# Nanobody variants against anaerobic dehydrogenase

Target, anaerobic dehydrogenase: MAEFTKVSKVLLESNGIYFIECPGCKTLHPLHVGQHHKVRWDFDGNLEKPTFSPSLMVNGGHSSQCHSFIRNGQIQFLSDCHHALAGQTVDLPEVEEL

Starting nanobody binder, numbered sequentially: QVQLVESGGGLVQAGGSLRLACIASGRTDIVHSAAWFRQAPGKEREFVAAINLIGGSTYYGESVKGRFTISRDNAKNTVYLQMNRLKPEDTAVYFCAAGIGKYYLSVDEWFYYFWGQGTQVTVSS

A model of the two together, with the target as the first chain:
């Protein structure tokens, strides 16, 4: 069975997929690590202040586009985001247990 | 654990209609969005439609907008895809997918955590 584990204040993990709470979209965004999916991110292993690379683009080219960098426990929104936090850098919020 | 099972696929003539169903079982309390993707032979998986299971908002791929309707019956843990005015280019395996994220719909397949096995839709000319 798939289990979701809160591995830090800011990360959930399940089967090599990490989840952050996006304060711009107000929802979880998944980040695939390892070789299980062709779309994947490099993770520095810092659970408390994570960095994922490259950038995270959700709904690219669509009305709810969200484009960010996740660095040192912060989310840096690029100006092409279609939400109120476009162009801002904020701390990752605490995730809720599932 | 969430399991998704698709049904309703088959062979239909161009111009016809089909209705697909996706039934969820298990920990459906953590599932907040659903989507249909499709994959034709030799092609990448393509977004078809998505629905927010909380508020019922929907989003459609451009190639199906106006022809396909996604809907839900939360009491039955079921999501439907009504496909009208079918064309040969709609021929594909259709996959149901479900996400744990609240209030947000994505066209990206990697956004969805749970997946069904797929159901074949074949549209003859």
């Amino acid at each position: 069975m798939a289990e979701f584990t809160k591995v830090s204040k800011v990360l959930l993990e399940s089967n090599g997929i990490y989840f952050i709470e996006c304060p711009g979209c107000k929802t979880l965004h998944p980040l695939h690590v390892g070789q299980h999916h062709k779309v994947r991110w490099d993770f520095d292993g810092n659970l408390e202040k994570p960095t994922f690379s490259p950038s995270l683009m959700v709904n690219g080219g669509h009305s709810s586009q969200c484009h960010s960098f996740i660095r040192n426990g912060q989310i840096q929104f690029l100006s092409d985001c279609h939400h109120a936090l476009a162009g801002q850098t904020v701390d990752l919020p605490e995730v809720e247990e599932l | 654990q969430v399991q998704l099972v698709e049904s309703g696929g088959g062979l239909v003539q161009a111009g016809g209609s089909l209705r697909l169903a996706c039934i969820a079982s298990g920990r459906t309390d953590i599932v907040h969005s659903a989507a249909w993707f499709r994959q034709a032979p030799g092609k990448e998986r393509e977004f078809v439609a998505a629905i927010n299971l909380i508020g019922g908002s929907t989003y459609y791929g451009e190639s199906v907008k106006g022809r396909f309707t996604i809907s839900r019956d939360n009491a039955k843990n079921t999501v439907y895809l009504q496909m009208n005015r079918l064309k040969p280019e709609d021929t594909a395996v259709y996959f149901c997918a479900a996400g744990i994220g609240k209030y947000y719909l994505s066209v990206d397949e990697w956004f969805y955590y749970f997946w069904g096995q797929g159901t074949q839709v074949t549209v003859s000319s």

All structures and binding outcomes here are computed predictions, not measurements.

## Ser106 to Asn

Problem: The starting design is the template until a variant beats it. Its CDR3 residue Ser106 hydrogen-bonds to target Asn59. How does Ser106 to Asn look for binding?

Solution: Poor; predicted binding deteriorates sharply. Asn loses the bond and only grazes target Val58 and Asn59, suggesting that this spot suits a small hydroxyl.

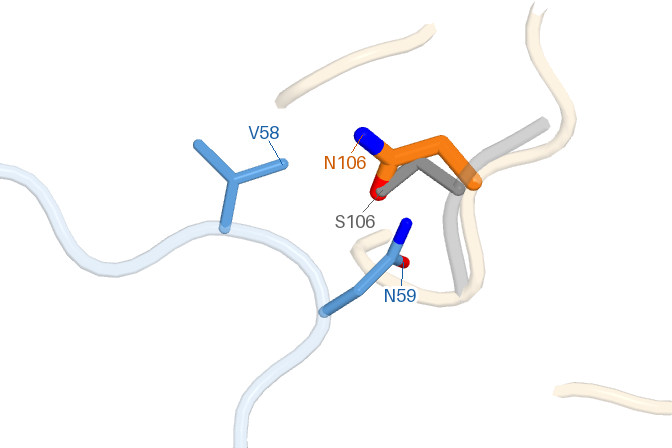
Ser106 to Asn beside target Val58 and Asn59, with the old side chain gray, the new orange and the target blue. Each close-up shows one of several predicted models, with close polar atoms joined by dashes; only those that persist from model to model count as bonds in the text.

## Tyr104 to Lys

Problem: In CDR3, Tyr104 contacts target Cys25, Thr27, His29, Val58 and Ser64, hydrogen-bonding to Asn59 and Ser64's backbone. Does Tyr104 to Lys help or harm?

Solution: Neither, really, as predicted. Lys retains target Cys25, Thr27, Val58 and the Ser64 bond, so a long chain with a donor tip apparently replaces the ring adequately. The template stays.

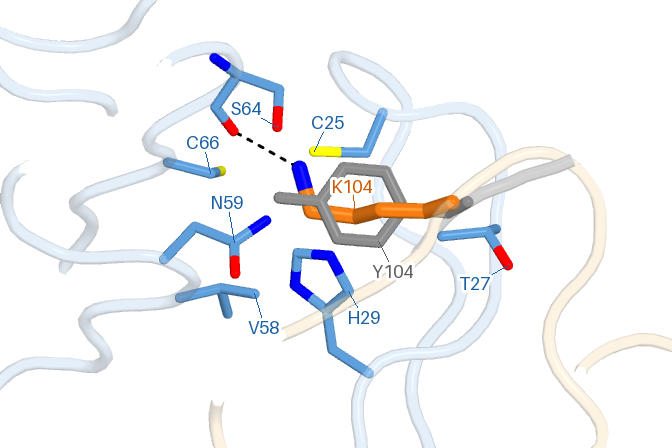
Tyr104 to Lys near target Cys25, Thr27 and Ser64.

## Ile30 to Leu, Ser106 to Thr, Trp110 to Tyr, Phe111 to Ala

Problem: CDR1's Ile30 touches target Phe4. In CDR3, Ser106 bonds to target Asn59, Trp110 nestles among Pro30, Val39, Trp41, Leu56 and Val58, and Phe111 covers Pro30 and Val58. Would this variant outcompete the template?

Solution: No, it is predicted to lose badly, with no reliable bound arrangement. Shrinking two neighboring aromatics may remove essential hydrophobic contact, though no change is isolated.

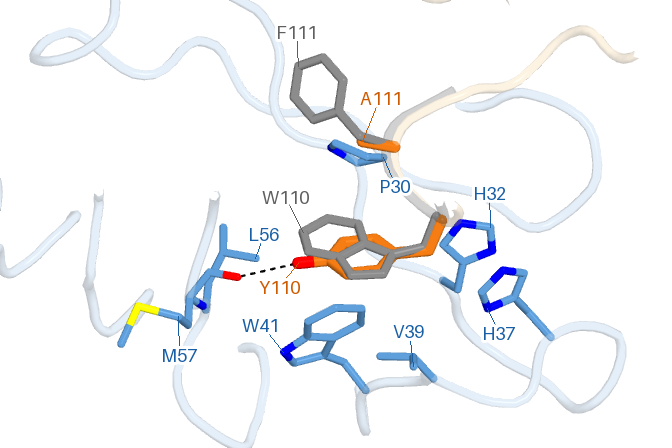
Trp110 to Tyr and Phe111 to Ala near target Pro30 and Trp41.

## Tyr104 to Ile, Trp110 to Tyr, Tyr113 to Met, Phe114 to Tyr

Problem: Tyr104 and Trp110 hold the contacts above. Further along CDR3, Tyr113 touches target Ala2, Phe4, Ile17 and Phe19 and hydrogen-bonds to Ser14 and Asn15; Phe114 touches Phe4. Do these changes sacrifice strength?

Solution: Yes, predicted strength falls. Ile104 touches only target Ser64, Tyr110 loses Leu56 and Val58, and Met113 keeps only Phe4 and Phe19. These losses probably outweigh Tyr114's new bond to target Glu3.

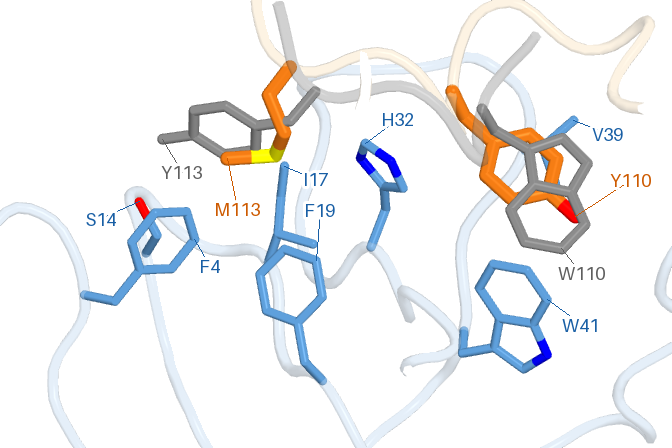
Trp110 to Tyr and Tyr113 to Met near target Trp41 and Phe19.

## Phe111 to Ile

Problem: Phe111 rests on target Pro30 and Val58. True or false: Phe111 to Ile binds less tightly than the template?

Solution: True, in the model. Ile touches both residues, but binder Tyr104 loses its hydrogen bonds. A flat ring may support the loop better.

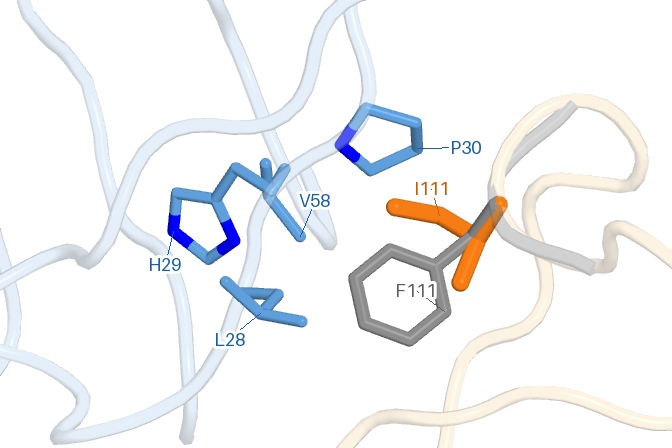
Phe111 to Ile beside target Pro30 and Val58.

## Gly101 to Lys

Problem: Gly101, in CDR3, grazes target Thr27 and Leu28. How does Gly101 to Lys look?

Solution: Poor; predicted binding weakens. Lys gains no contact, and binder Gln1 leaves target Met1. The contacts explain little; the loop may need glycine's flexibility.

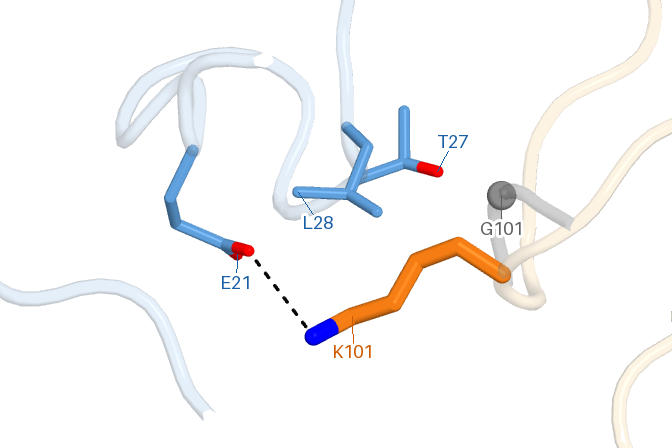
Gly101 to Lys near target Glu21, Thr27 and Leu28.

## Trp110 to Thr

Problem: Trp110 fills the hydrophobic patch around target Trp41, and its backbone bonds to His32. Does Trp110 to Thr help or harm?

Solution: It harms predicted binding greatly, leaving no dependable pose. Thr is probably far too small to cover this patch.

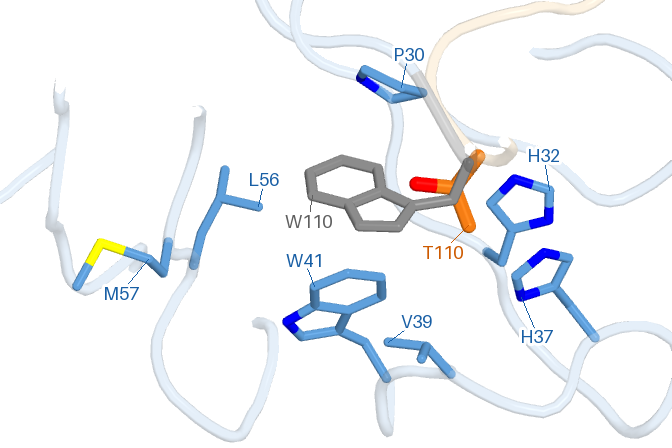
Trp110 to Thr near target Pro30, Val39 and Trp41.

## Lys102 to Arg, Tyr104 to Leu, Leu105 to Ile, Tyr113 to His

Problem: The backbones of CDR3's Lys102 and Leu105 bond to target Thr27 and Asn59, respectively; Tyr104 reaches target Ser64, and Tyr113 reaches Ile17 and Asn15. Would this variant outcompete the template?

Solution: No, it is expected to lose. Both backbone bonds survive, but Leu104 touches only target Thr27, and His113 loses Ile17 and Asn15. Losing the tyrosines' reach is a plausible cause.

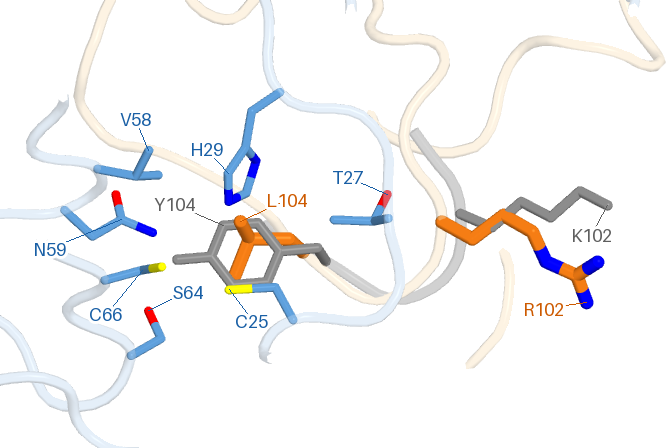
Tyr104 to Leu and Lys102 to Arg near target Thr27 and Val58.

## Ile100 to Pro, Lys102 to Arg, Tyr104 to Lys, Phe111 to Tyr

Problem: CDR3's Ile100 touches target Phe4, Phe19 and Leu28. Lys102 bonds to target Thr27, Tyr104 spans Cys25 to Ser64, and Phe111 covers Pro30 and Val58. Do these changes sacrifice strength?

Solution: No, predicted strength improves, and this becomes the template. Pro100 trades target Phe19 for Leu98, Arg102 forms a salt bridge with Glu21, Lys104 keeps the Ser64 bond, and Tyr111 adds a bond to Leu28's backbone. The new polar links may help, but credit cannot be divided.

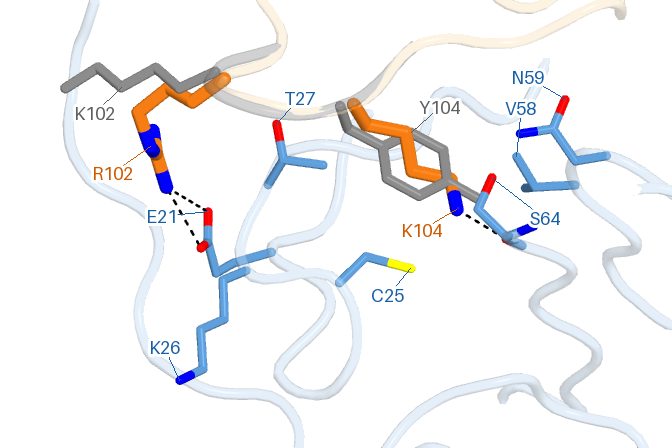
Tyr104 to Lys and Lys102 to Arg near target Glu21 and Ser64.

## Phe114 to Tyr

Problem: Phe114 leans on target Phe4. True or false: Phe114 to Tyr binds less tightly than the template?

Solution: False; predicted binding tightens, and the change is kept. Tyr retains target Phe4 and hydrogen-bonds to Glu3, as does binder Gln1's backbone. The hydroxyl likely adds a polar link without costing ring contact.

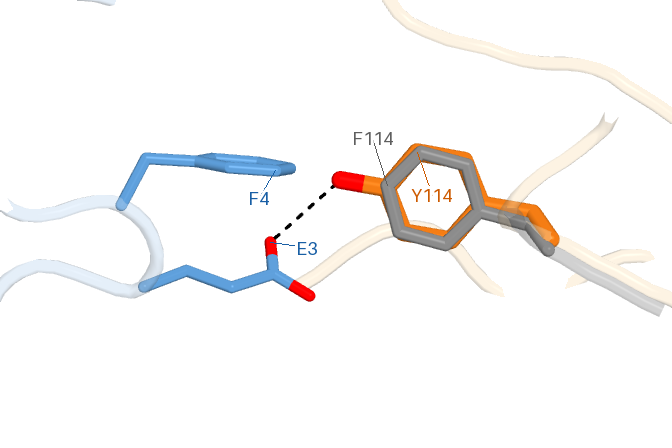
Phe114 to Tyr beside target Glu3 and Phe4.

## Pro100 to Ile, Arg102 to Lys, Lys104 to Asp, Tyr114 to Phe

Problem: Pro100 touches target Phe4 and Leu98, while Arg102, Lys104 and Tyr114 bond to target Thr27, Ser64 and Glu3, respectively. How do these changes look?

Solution: Very poor; predicted binding drops steeply. Asp104 touches only target Thr27, and Phe114 cannot bond to Glu3. Short, acidic Asp cannot donate to a backbone carbonyl, which may compound the three reversions.

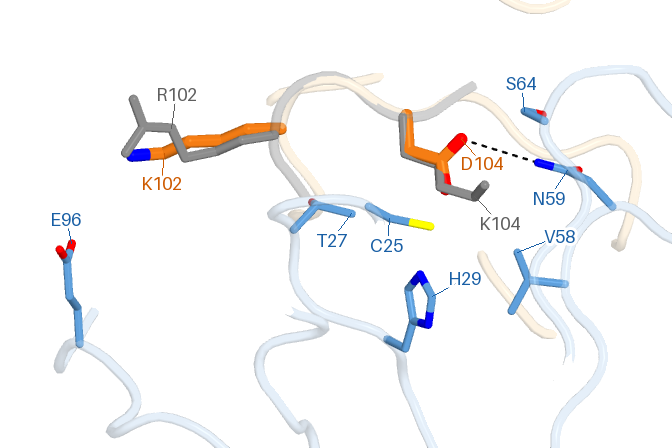
Lys104 to Asp and Arg102 to Lys near target Thr27, Ser64 and Glu96.

## Leu105 to Ile

Problem: Leu105 bonds to target Asn59 through its backbone. Does Leu105 to Ile help or harm?

Solution: Neither; predicted binding is about level. The bond persists, presumably because it needs no particular side chain. The template keeps Leu.

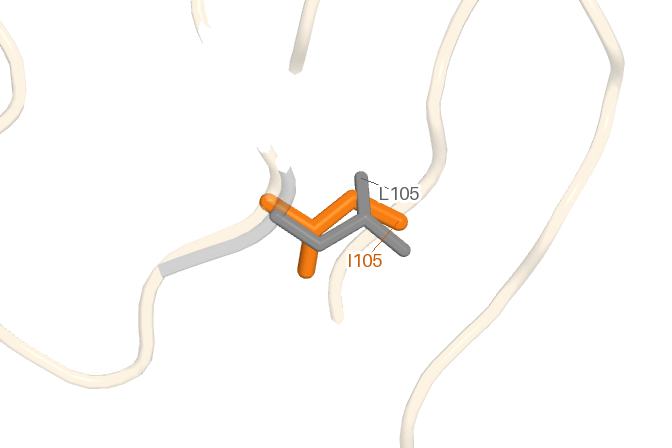
Leu105 to Ile, with no target residue close enough to draw.

## Pro100 to Ile, Arg102 to Lys, Lys104 to Leu, Tyr114 to Phe

Problem: Pro100 still touches target Leu98, with Arg102 bonded to Thr27, Lys104 to Ser64 and Tyr114 to Glu3. Would this variant outcompete the template?

Solution: No, it is predicted to lose heavily. Leu104 keeps only target Thr27, and the Glu3 bonds vanish. Neutral Leu fares like Asp, so negative charge alone seems not to explain that earlier loss.

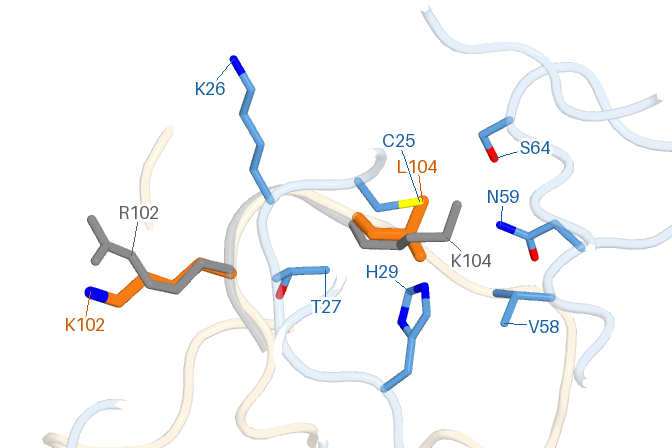
Lys104 to Leu and Arg102 to Lys near target Thr27 and Ser64.

## Tyr103 to Gly

Problem: Tyr103, in CDR3, only brushes target Lys26. Does Tyr103 to Gly sacrifice strength?

Solution: No, predicted strength rises, giving a new template. Gly merely grazes target Thr27, but binder Trp110 gains contact with target Met57 and Val58. Added flexibility may let the loop settle more closely.

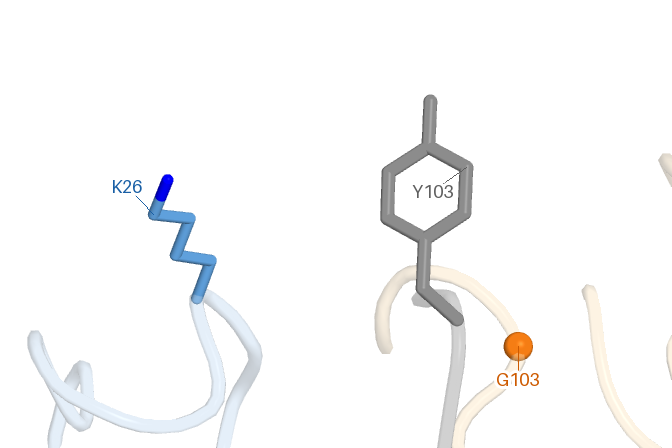
Tyr103 to Gly near target Lys26.

## Arg27 to His, Arg102 to Asn, Tyr111 to Phe, Tyr113 to Trp

Problem: CDR1's Arg27 grazes target Leu98. Arg102 now pairs with target Glu21 and Glu96, Tyr111 bonds to Leu28, and Tyr113 to Ser14 and Asn15. True or false: this variant binds less tightly than the template?

Solution: True, as modelled. His27 makes no lasting contact, Asn102 forfeits both salt bridges, and Phe111 and Trp113 lose the tyrosines' hydrogen bonds. Trp113 reaches target Leu28 and Leu98, possibly displacing binder Pro100, which loses its contacts.

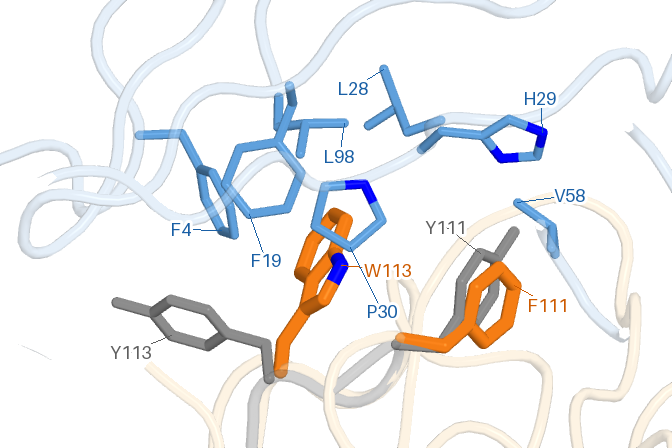
Tyr113 to Trp and Tyr111 to Phe near target Phe19, Leu28 and Val58.

## Tyr113 to Gln

Problem: Tyr113 lies against target Phe4, Ile17 and Phe19, bonding to Ser14 and Asn15. How does Tyr113 to Gln look?

Solution: Poor; predicted binding declines. Gln keeps only target Phe19, suggesting that polarity without the ring is insufficient.

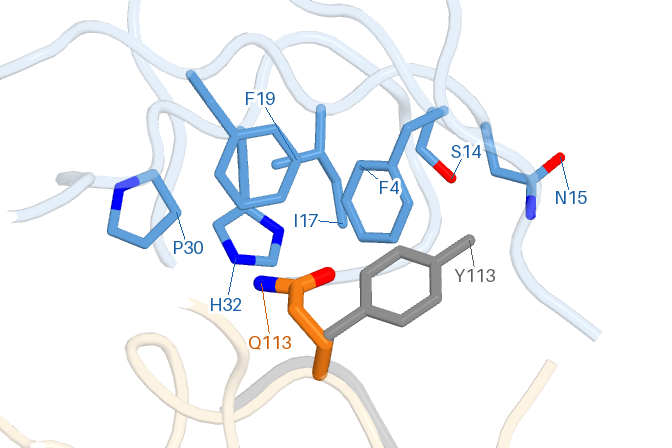
Tyr113 to Gln near target Ser14, Ile17 and Phe19.

## Tyr111 to Asn

Problem: Tyr111 covers target His29, Pro30 and Val58 and bonds to Leu28's backbone. Does Tyr111 to Asn help or harm?

Solution: It harms predicted binding severely. Asn touches only target Pro30. New bonds from binder Gly103 and Lys104 apparently cannot make up for the ring.

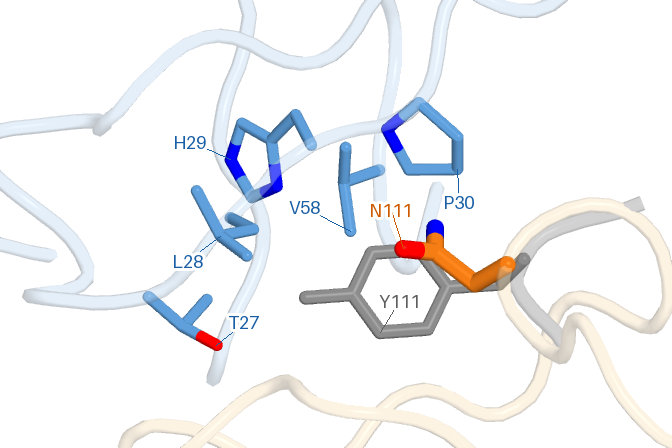
Tyr111 to Asn near target Leu28, Pro30 and Val58.

## Lys104 to Val

Problem: Lys104 runs along target Cys25, Thr27 and Val58 and bonds to Ser64's backbone. Would Lys104 to Val outcompete the template?

Solution: No, it is expected to lose. Val touches only target Thr27, and binder Trp110 loses target Met57 and Val58. Val probably lacks both the reach and the donor needed.

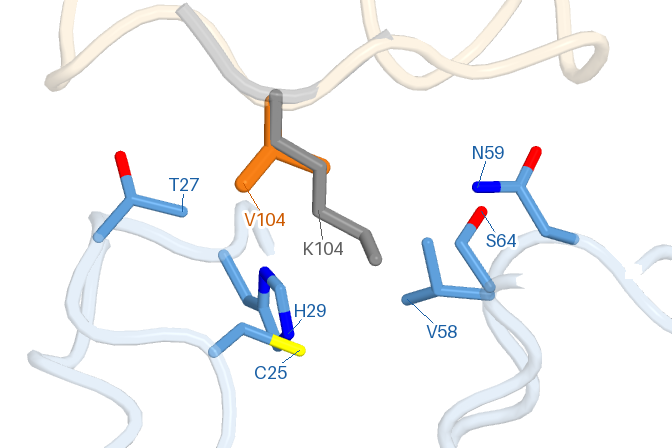
Lys104 to Val near target Thr27, Val58 and Ser64.

## What this target wants

The best design carries Pro100, Arg102, Gly103, Lys104, Tyr111 and Tyr114, and is predicted to bind far better than the start.

Its sequence: QVQLVESGGGLVQAGGSLRLACIASGRTDIVHSAAWFRQAPGKEREFVAAINLIGGSTYYGESVKGRFTISRDNAKNTVYLQMNRLKPEDTAVYFCAAGPGRGKLSVDEWYYYYWGQGTQVTVSS

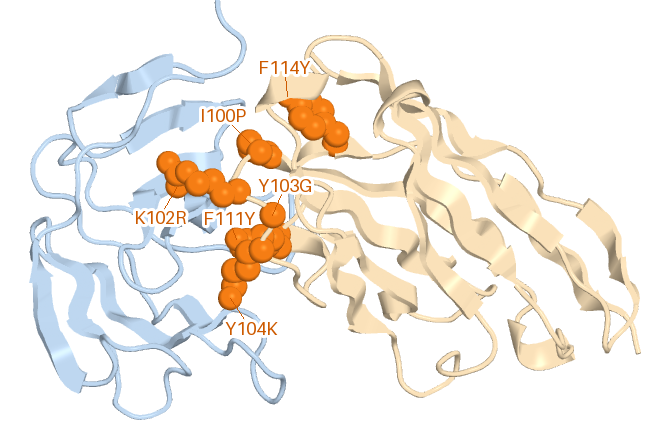
The final complex, target pale blue and binder pale orange, with changed side chains as orange spheres.

The predictions favor an interface carried by CDR3 aromatics: Trp110 on the hydrophobic patch around target Trp41, Tyr111 across target Pro30 and Val58, and Tyr113 and Tyr114 beside target Phe4, each tyrosine also making a hydrogen bond.

They also favor a long donor, Lys or Tyr, at binder position 104, small Ser at 106, and Gly at 101 and 103. Pro100 and Arg102, the latter facing target Glu21 and Glu96, belong to the best design but are never tested alone. Position 105 tolerates Leu or Ile.

The predictions argue against shrinking those aromatics, placing short or branched side chains at 104, or swapping Ser106 for Asn.